Engineer: How does a small helical binder cover exposed valines while accommodating the charged side chains around them? That is the problem at this site on the antiterminator LoaP from Atopobiaceae.

The target sequence is: MRMWYVIQVTRGREEAMAELIGRAVPSEMLSECFYPRYETELKVRGTWVRCAKPLFPGYLVVVTDDPVGVSDELRRLPEFARVLTMGEKPVPLAAEEVELIGGFTHPGERVVPMSRAVKQGERVVIVDGPLVGHEGLIREVNRRKSTAYLEVDLCGRKVSTRVGLAVLAEPSAMESRAARLRVRAVAK

The starting binder is: NKLSNSKLFELLQFLYVALMILYEKIEAIYKKFKKSGMSFKEFRKKVEKEIRRFYKNAKHIIKFFEKQ

In silico complex, binder last:
Amino acid sequence: MRMWYVIQVTRGREEAMAELIGRAVPSEMLSECFYPRYETELKVRGTWVRCAKPLFPGYLVVVTDDPVGVSDELRRLPEFARVLTMGEKPVPLAAEEVELIGGFTHPGERVVPMSRAVKQGERVVIVDGPLVGHEGLIREVNRRKSTAYLEVDLCGRKVSTRVGLAVLAEPSAMESRAARLRVRAVAK
Amino acid sequence: NKLSNSKLFELLQFLYVALMILYEKIEAIYKKFKKSGMSFKEFRKKVEKEIRRFYKNAKHIIKFFEKQ
């Protein structure tokens, strides 16, 4: 059974190392080697621009059923890379982290999209996107930067990371009016 | 208390937003289906996937209101 394992690399080298490992490790040994990113928005010259940033700076994900074999191949590379372990044993990503990343991405396009939350009064609820059902990971939300700050578990360590989260204001006036009318008709 | 009329109204407002988001996504898939060589089988699978996501989202929203 193929699982997701974490490879540590030098920060800033994620893309180059994902390409190198993908070329150097025999293709039958791994299905994919990638660095997950998250979608966010930046203000560039007064305009909001969507962009993607590393989800786990300094870390890659490899999909394999032979993490020990991958580790052996990494030792032959001219640059630092190692499979993360707990003790001496490679430990796969937990199902929650795999779902967070993989549920909304595909091979060749491993960018976690923004989630959407709705604020109504004091209540904020995530209604769409990868963070639905993963609110327990959220430690902080920065509405101005459209960012949720998460704490995730990588091989027994708590690691802080970020994902995109757009907090929508109240439903539009027309949507709010329609919702109120439908609720009255249904609730009665 | 989660069965009160005011709580039900709030729940339906959040579910309505989730439903409108589903509509947006299906509309986008349909536009791509019309413009590209996407097969009907691919179109159906993409729509089914979004409906399953909506169901999961709706269940999650309901659970939040049940825990209030």

Analyst: The target's Val118, Val125 and Val127 lie on strands, bordered by Arg116, Arg123, Asp128 and Glu135, and the binder lays two helices across them. All structures and outcomes here come from computation, so they are plausible predictions that remain unmeasured.

Engineer: Each trial mutates the baseline, the best binder so far. Does His60Ser/Phe65Met gain or lose affinity against the start?

Analyst: It gains predicted affinity and becomes the baseline. In the second helix, His60 touches the target's Val132 and Gly133 and hydrogen-bonds to Glu135; the smaller serine bonds to the Gly133 backbone instead. Met65 keeps the phenylalanine's contact with target Arg123, and binder Gln68 gains a hydrogen bond to that arginine. Serine may suit the close approach to the loop, but neither mutation can take sole credit.

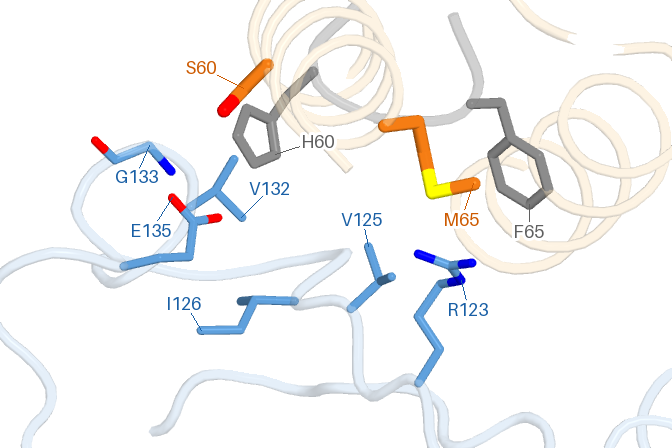
His60Ser/Phe65Met near target Arg123, Gly133 and Glu135, with old side chains gray, new ones orange and target residues blue. Here and below, any dashes link polar atoms that lie close in one sampled model; the text goes by what most predictions agree on, which may be fewer bonds.

Engineer: Would Arg53Leu/Phe64Arg be a gain or a loss?

Analyst: A large predicted loss. Leu53 still touches the target's Phe104 but cannot make arginine's hydrogen bond to the Gly103 backbone. Arg64 forms a salt bridge with target Glu135 while giving up the ring's contact with Val125. Uncovering that valine may cost more than the charge pair returns.

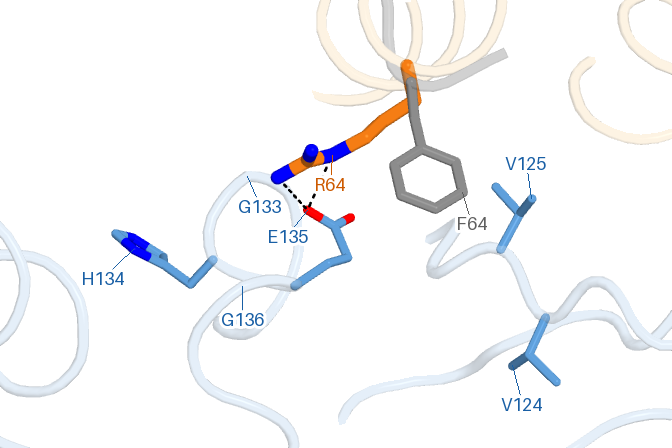
Phe64Arg beside target Val125 and Glu135.

Engineer: Does Gln13Tyr/Arg53Phe make it bind better?

Analyst: No, it is predicted to bind far worse. In the first helix, Tyr13 trades a hydrogen bond to the target's Gln120 for contact with Pro171 and Met174. Phe53 rests against Phe104 without the Gly103 bond. Both mutations replace polar side chains with rings, and either could be responsible.

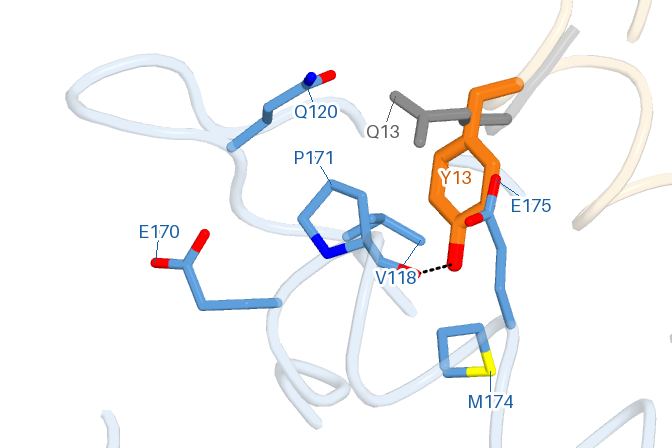
Gln13Tyr near target Gln120, Pro171 and Met174.

Engineer: Is Ser6Lys/Phe14Val a stronger or weaker binder than the baseline?

Analyst: Stronger in the prediction, so both mutations carry forward. Position 6 has no lasting contact either way. Phe14 spans the target's Val118, Gln120, Arg123 and Val125, whereas valine meets only Val125. Binder Glu10 gains a backbone hydrogen bond with Gln120, and Met65 reaches Val125. The Gln13 and Gln68 hydrogen bonds disappear, as does Ile61's contact with Val125. Less bulk may let the helices settle better, though Lys6 could contribute.

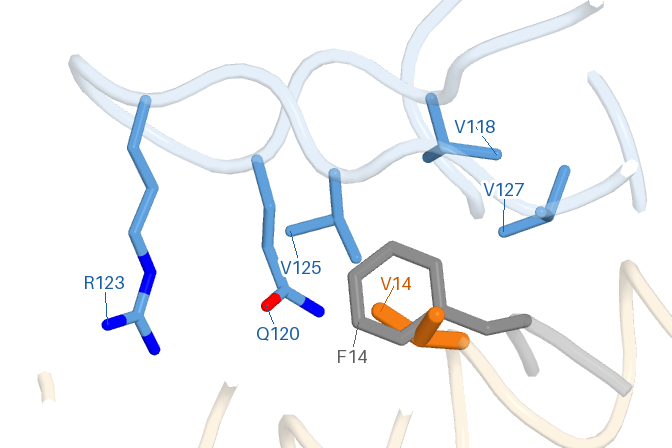
Phe14Val facing target Val118, Gln120, Arg123 and Val125.

Engineer: How would you sum up Met20Asn/Tyr55Phe?

Analyst: No real change in predicted binding, so the baseline stays. Neither position engages the target steadily, before or after, which may explain why making one more polar and the other less so matters little.

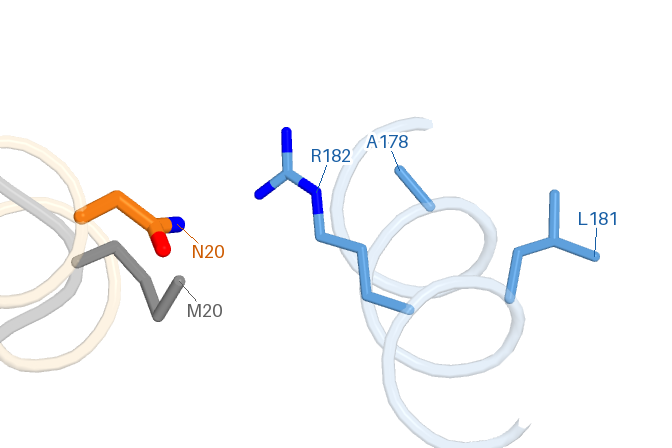
Met20Asn with target Ala178, Leu181 and Arg182.

Engineer: With Met20Asn/Ser36Thr, is binding increased, decreased or unchanged?

Analyst: Essentially unchanged in the model. Position 20 and loop position 36 both stay clear of the target. The salt bridge from binder Lys56 to target Glu99 drops out, apparently at little cost.

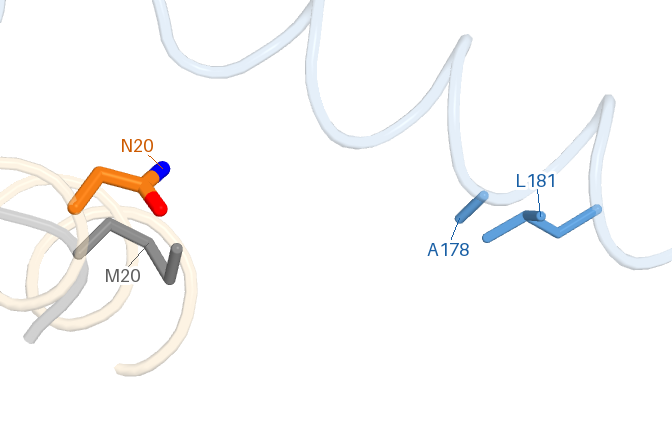
Met20Asn with target Ala178 and Leu181.

Engineer: Does Tyr16Gly/Met20Asn gain or lose affinity?

Analyst: Neither; predicted affinity holds. Glycine gives up the tyrosine's contact with target Ala178, while Asn20 grazes Glu175 and Ala179. Binder Val17 picks up Pro171, and Glu10 loses its salt bridge to Arg123. The ring at 16 seems dispensable, even with helix-weakening glycine in its place.

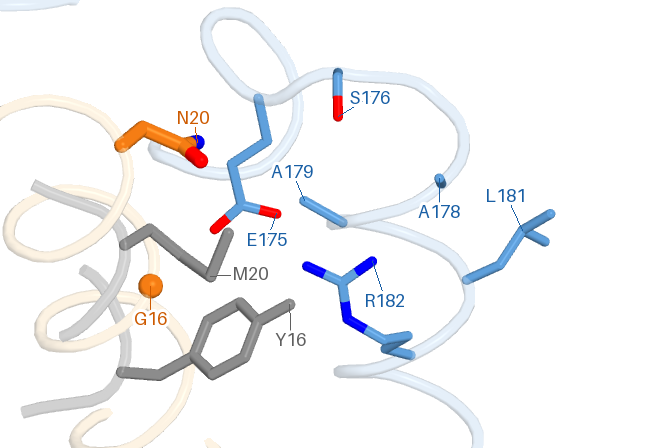
Tyr16Gly/Met20Asn near target Glu175, Ala178 and Ala179.

Engineer: Is Met20Asn/Arg53Gln a gain or a loss?

Analyst: Neither one, by prediction. Gln53 keeps contact with target Phe104 but lacks the Gly103 bond, and Asn20 only brushes Met174. Binder Val17 again gains Pro171 as the Glu10 salt bridge goes. Losing the Gly103 bond therefore seems insufficient to explain the earlier setbacks involving Leu53 and Phe53.

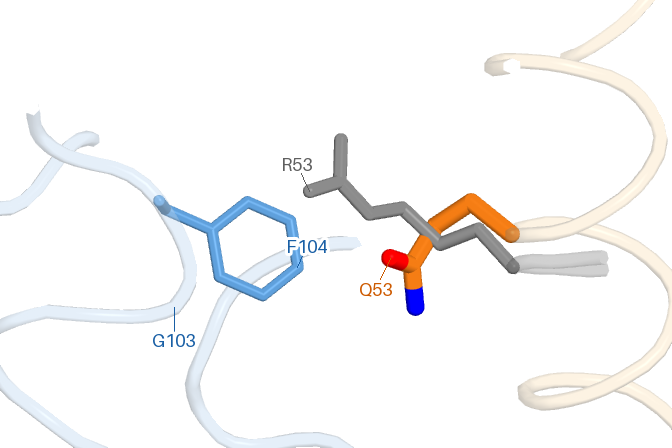
Arg53Gln beside target Gly103 and Phe104.

Engineer: Does Arg53Gln/Ile62Thr improve binding?

Analyst: No, predicted binding stays about level. Gln53 again retains only the contact with target Phe104, and position 62 is off the interface with either side chain. Binder Lys56 lets go of Glu99, further suggesting that this pair is optional.

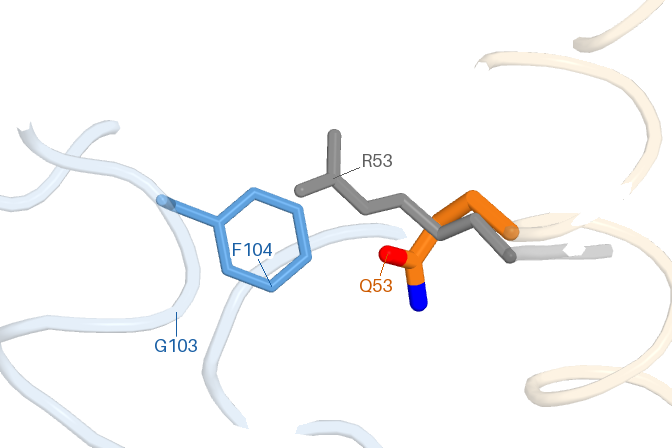
Arg53Gln near target Gly103 and Phe104.

Engineer: Is Arg44Glu/Arg53Gln stronger or weaker?

Analyst: It is predicted to be on par, and the baseline stands. The charge reversal at 44 lies away from the target. Gln53 touches Phe104 without bonding to Gly103, and binder Val17 adds Pro171. Neither arginine's positive charge appears necessary.

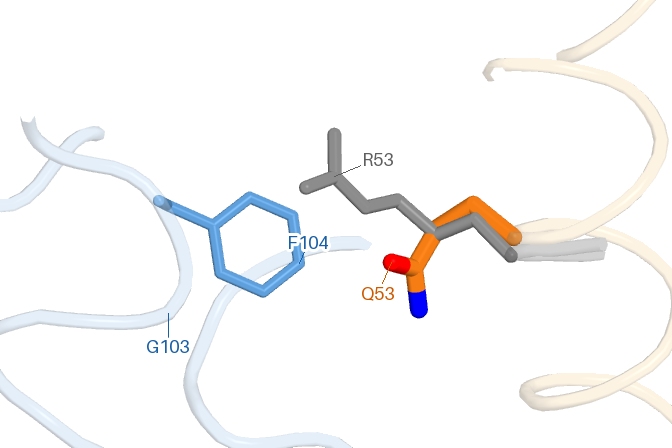
Arg53Gln with target Gly103 and Phe104.

Engineer: In brief, what follows from Val17Ala/Met65His?

Analyst: A predicted decline. Alanine still meets the target's Val118 but falls short of Met174, and the more polar His65 loses methionine's contact with Val125. Binder Phe64 also leaves Val125, and Glu10 loses its salt bridge, although Gln68 regains its hydrogen bond to Arg123. Thinner hydrophobic coverage is a likely cause.

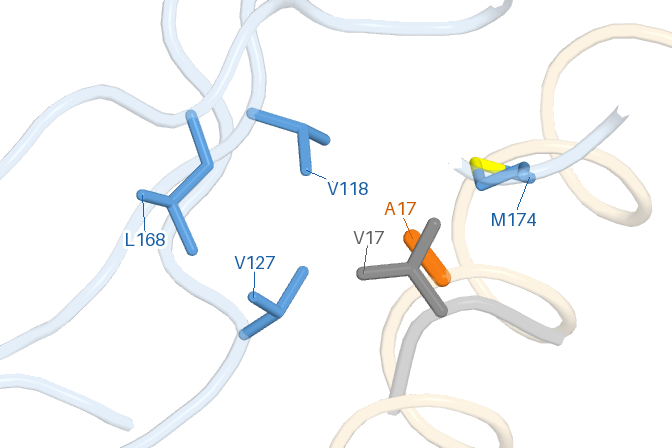
Val17Ala near target Val118 and Met174.

Engineer: How would you classify the effect of Glu24Ile/Gln68Ser?

Analyst: Predicted binding is decreased. Isoleucine cannot replace Glu24's salt bridge to the target's Arg116 and merely skims Ala178. Ser68, at the binder's tip, still touches Arg123 as glutamine does, while Glu10's backbone bond with Gln120 goes. The acid may matter because binder Lys25 also sits near Arg116, and those positive charges repel.

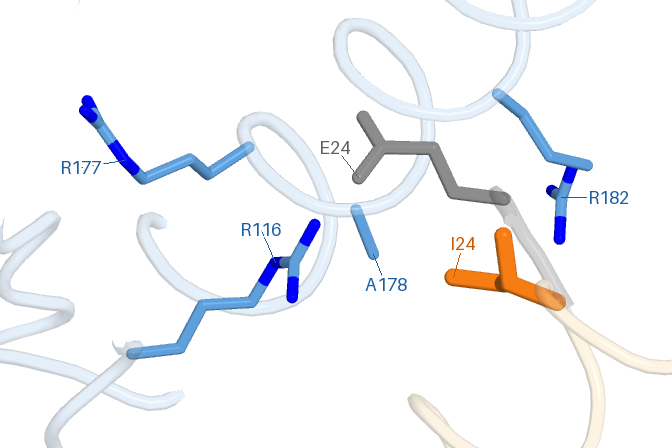
Glu24Ile near target Arg116 and Ala178.

Engineer: Does affinity rise or fall with Val17Ile/Phe64Leu?

Analyst: It falls sharply in the prediction. Ile17 keeps valine's contacts with the target's Val118 and Met174, but Leu64 loses Val125 and hardly reaches Glu135. Binder Gln13 leaves Pro171, Val14 leaves Val125, and Ser60 loses its Gly133 bond. As with Arg64, removing the ring accompanies a large loss, though crowding by Ile17 could share the blame.

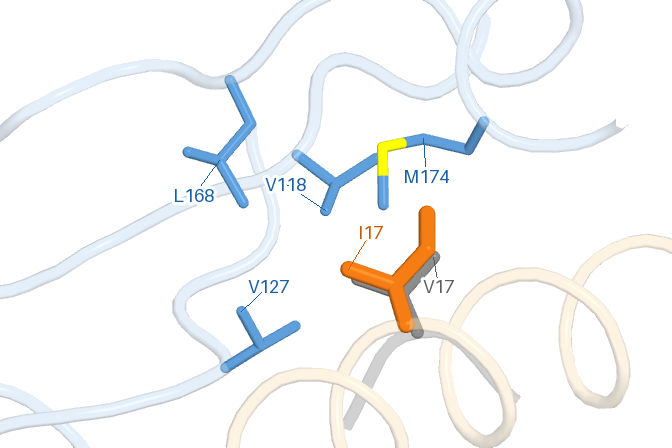
Val17Ile facing target Val118 and Met174.

Engineer: Would Val14Tyr/Ser60Tyr be a gain or a loss?

Analyst: A predicted loss. Tyr14 extends beyond the target's Val125 to Val118 and hydrogen-bonds to Gln120, as binder Gln13 now does too. Tyr60 lies against Val132 and Gly133 without serine's backbone bond. Meanwhile Glu10 loses its bond with Gln120, Phe64 leaves Glu135, and Met65 leaves Val125. The rings may prop the helices away, consistent with the earlier gains when these positions shrink.

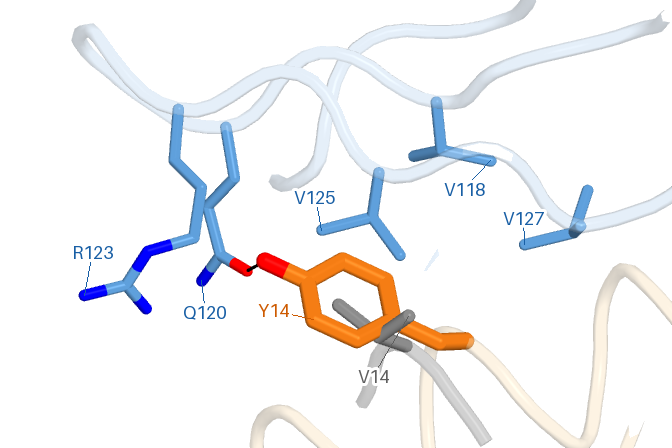
Val14Tyr facing target Val118, Gln120 and Val125.

Engineer: Does Glu10Phe/Ile61Val bind better?

Analyst: No, it is expected to bind worse. Phe10 touches the target's Val118, Lys119, Gln120 and Val125 but forfeits the Gln120 backbone bond and the Arg123 salt bridge. Val61 keeps Val127 and adds Val125, while binder Gln13 leaves Pro171. The added nonpolar contact may not repay the polar losses, although losing that salt bridge is tolerated elsewhere.

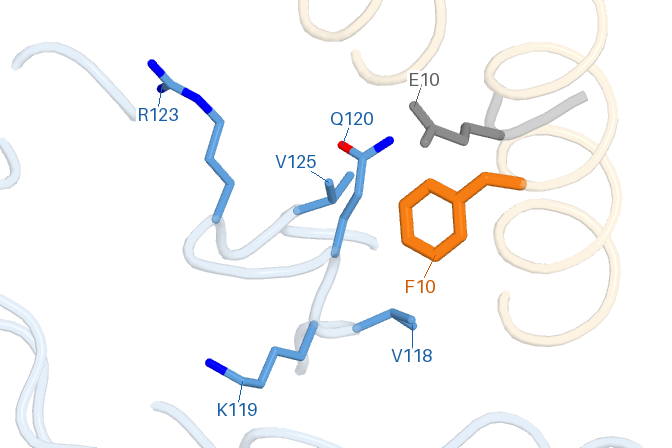
Glu10Phe near target Val118, Lys119, Gln120 and Arg123.

Engineer: Is Glu10Asn/Val14Asn stronger or weaker?

Analyst: Far weaker by prediction, and the binder shifts position. Asn10 loses glutamate's hold on the target's Gln120 and Arg123. Asn14 leaves Val125 and only grazes Leu181 and Arg182. Binder Met65 and Gln68 also lose Val125 and Arg123, respectively. A polar amide probably suits the valine surface poorly, especially with the neighbouring polar contacts gone.

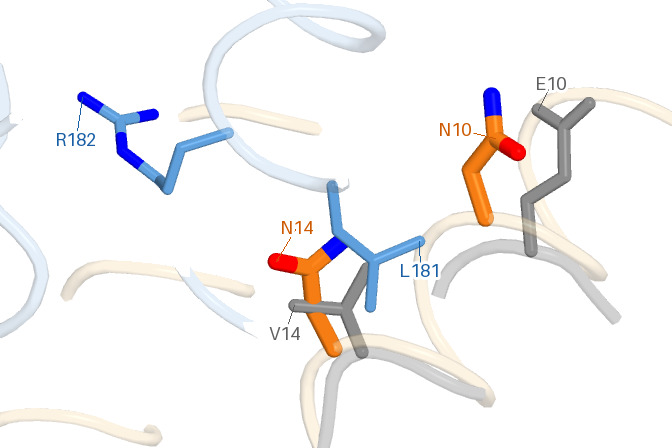
Glu10Asn/Val14Asn with target Leu181 and Arg182, the old binder overlaid on the new pose.

Engineer: Which design comes out best overall?

Analyst: The one carrying Ser6Lys/Phe14Val/His60Ser/Phe65Met, predicted to bind far better than the start, with a confidently modelled interface.

Its sequence is: NKLSNKKLFELLQVLYVALMILYEKIEAIYKKFKKSGMSFKEFRKKVEKEIRRFYKNAKSIIKFMEKQ

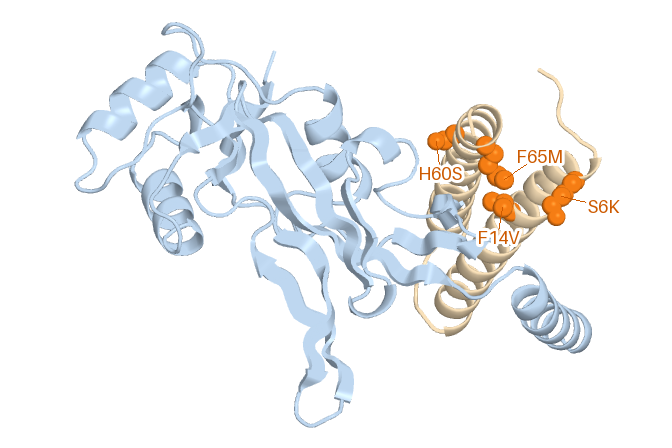
The whole final complex, with the target pale blue, the binder pale orange and side chains that differ from the start as orange spheres.

Engineer: What does this target want from a binder?

Analyst: The predictions favor well-fitted hydrophobic coverage of the target's valines: compact Val14, aromatic Phe64 and flexible Met65 on Val125, Val17 on Val118, and Ile61 on Val127. Around that centre, they favor a small hydrogen-bonding Ser60 at the Gly133 backbone, Glu10 beside Gln120 and Arg123, and acidic Glu24 opposite Arg116. Binder position 53 accepts arginine or glutamine against Phe104, and positions 16, 20, 36, 44, 55 and 62 tolerate the changes tried.

They argue against bulky rings at binder positions 14 and 60, polar replacements at 14 and 65, and removing the ring at 64 or the acids at 10 and 24. Designs with Tyr13, with alanine or isoleucine at 17, or with leucine or phenylalanine at 53 also fare worse. Because the mutations come in pairs, each preference is an inference, but fit appears to matter more than how much of the target a side chain touches.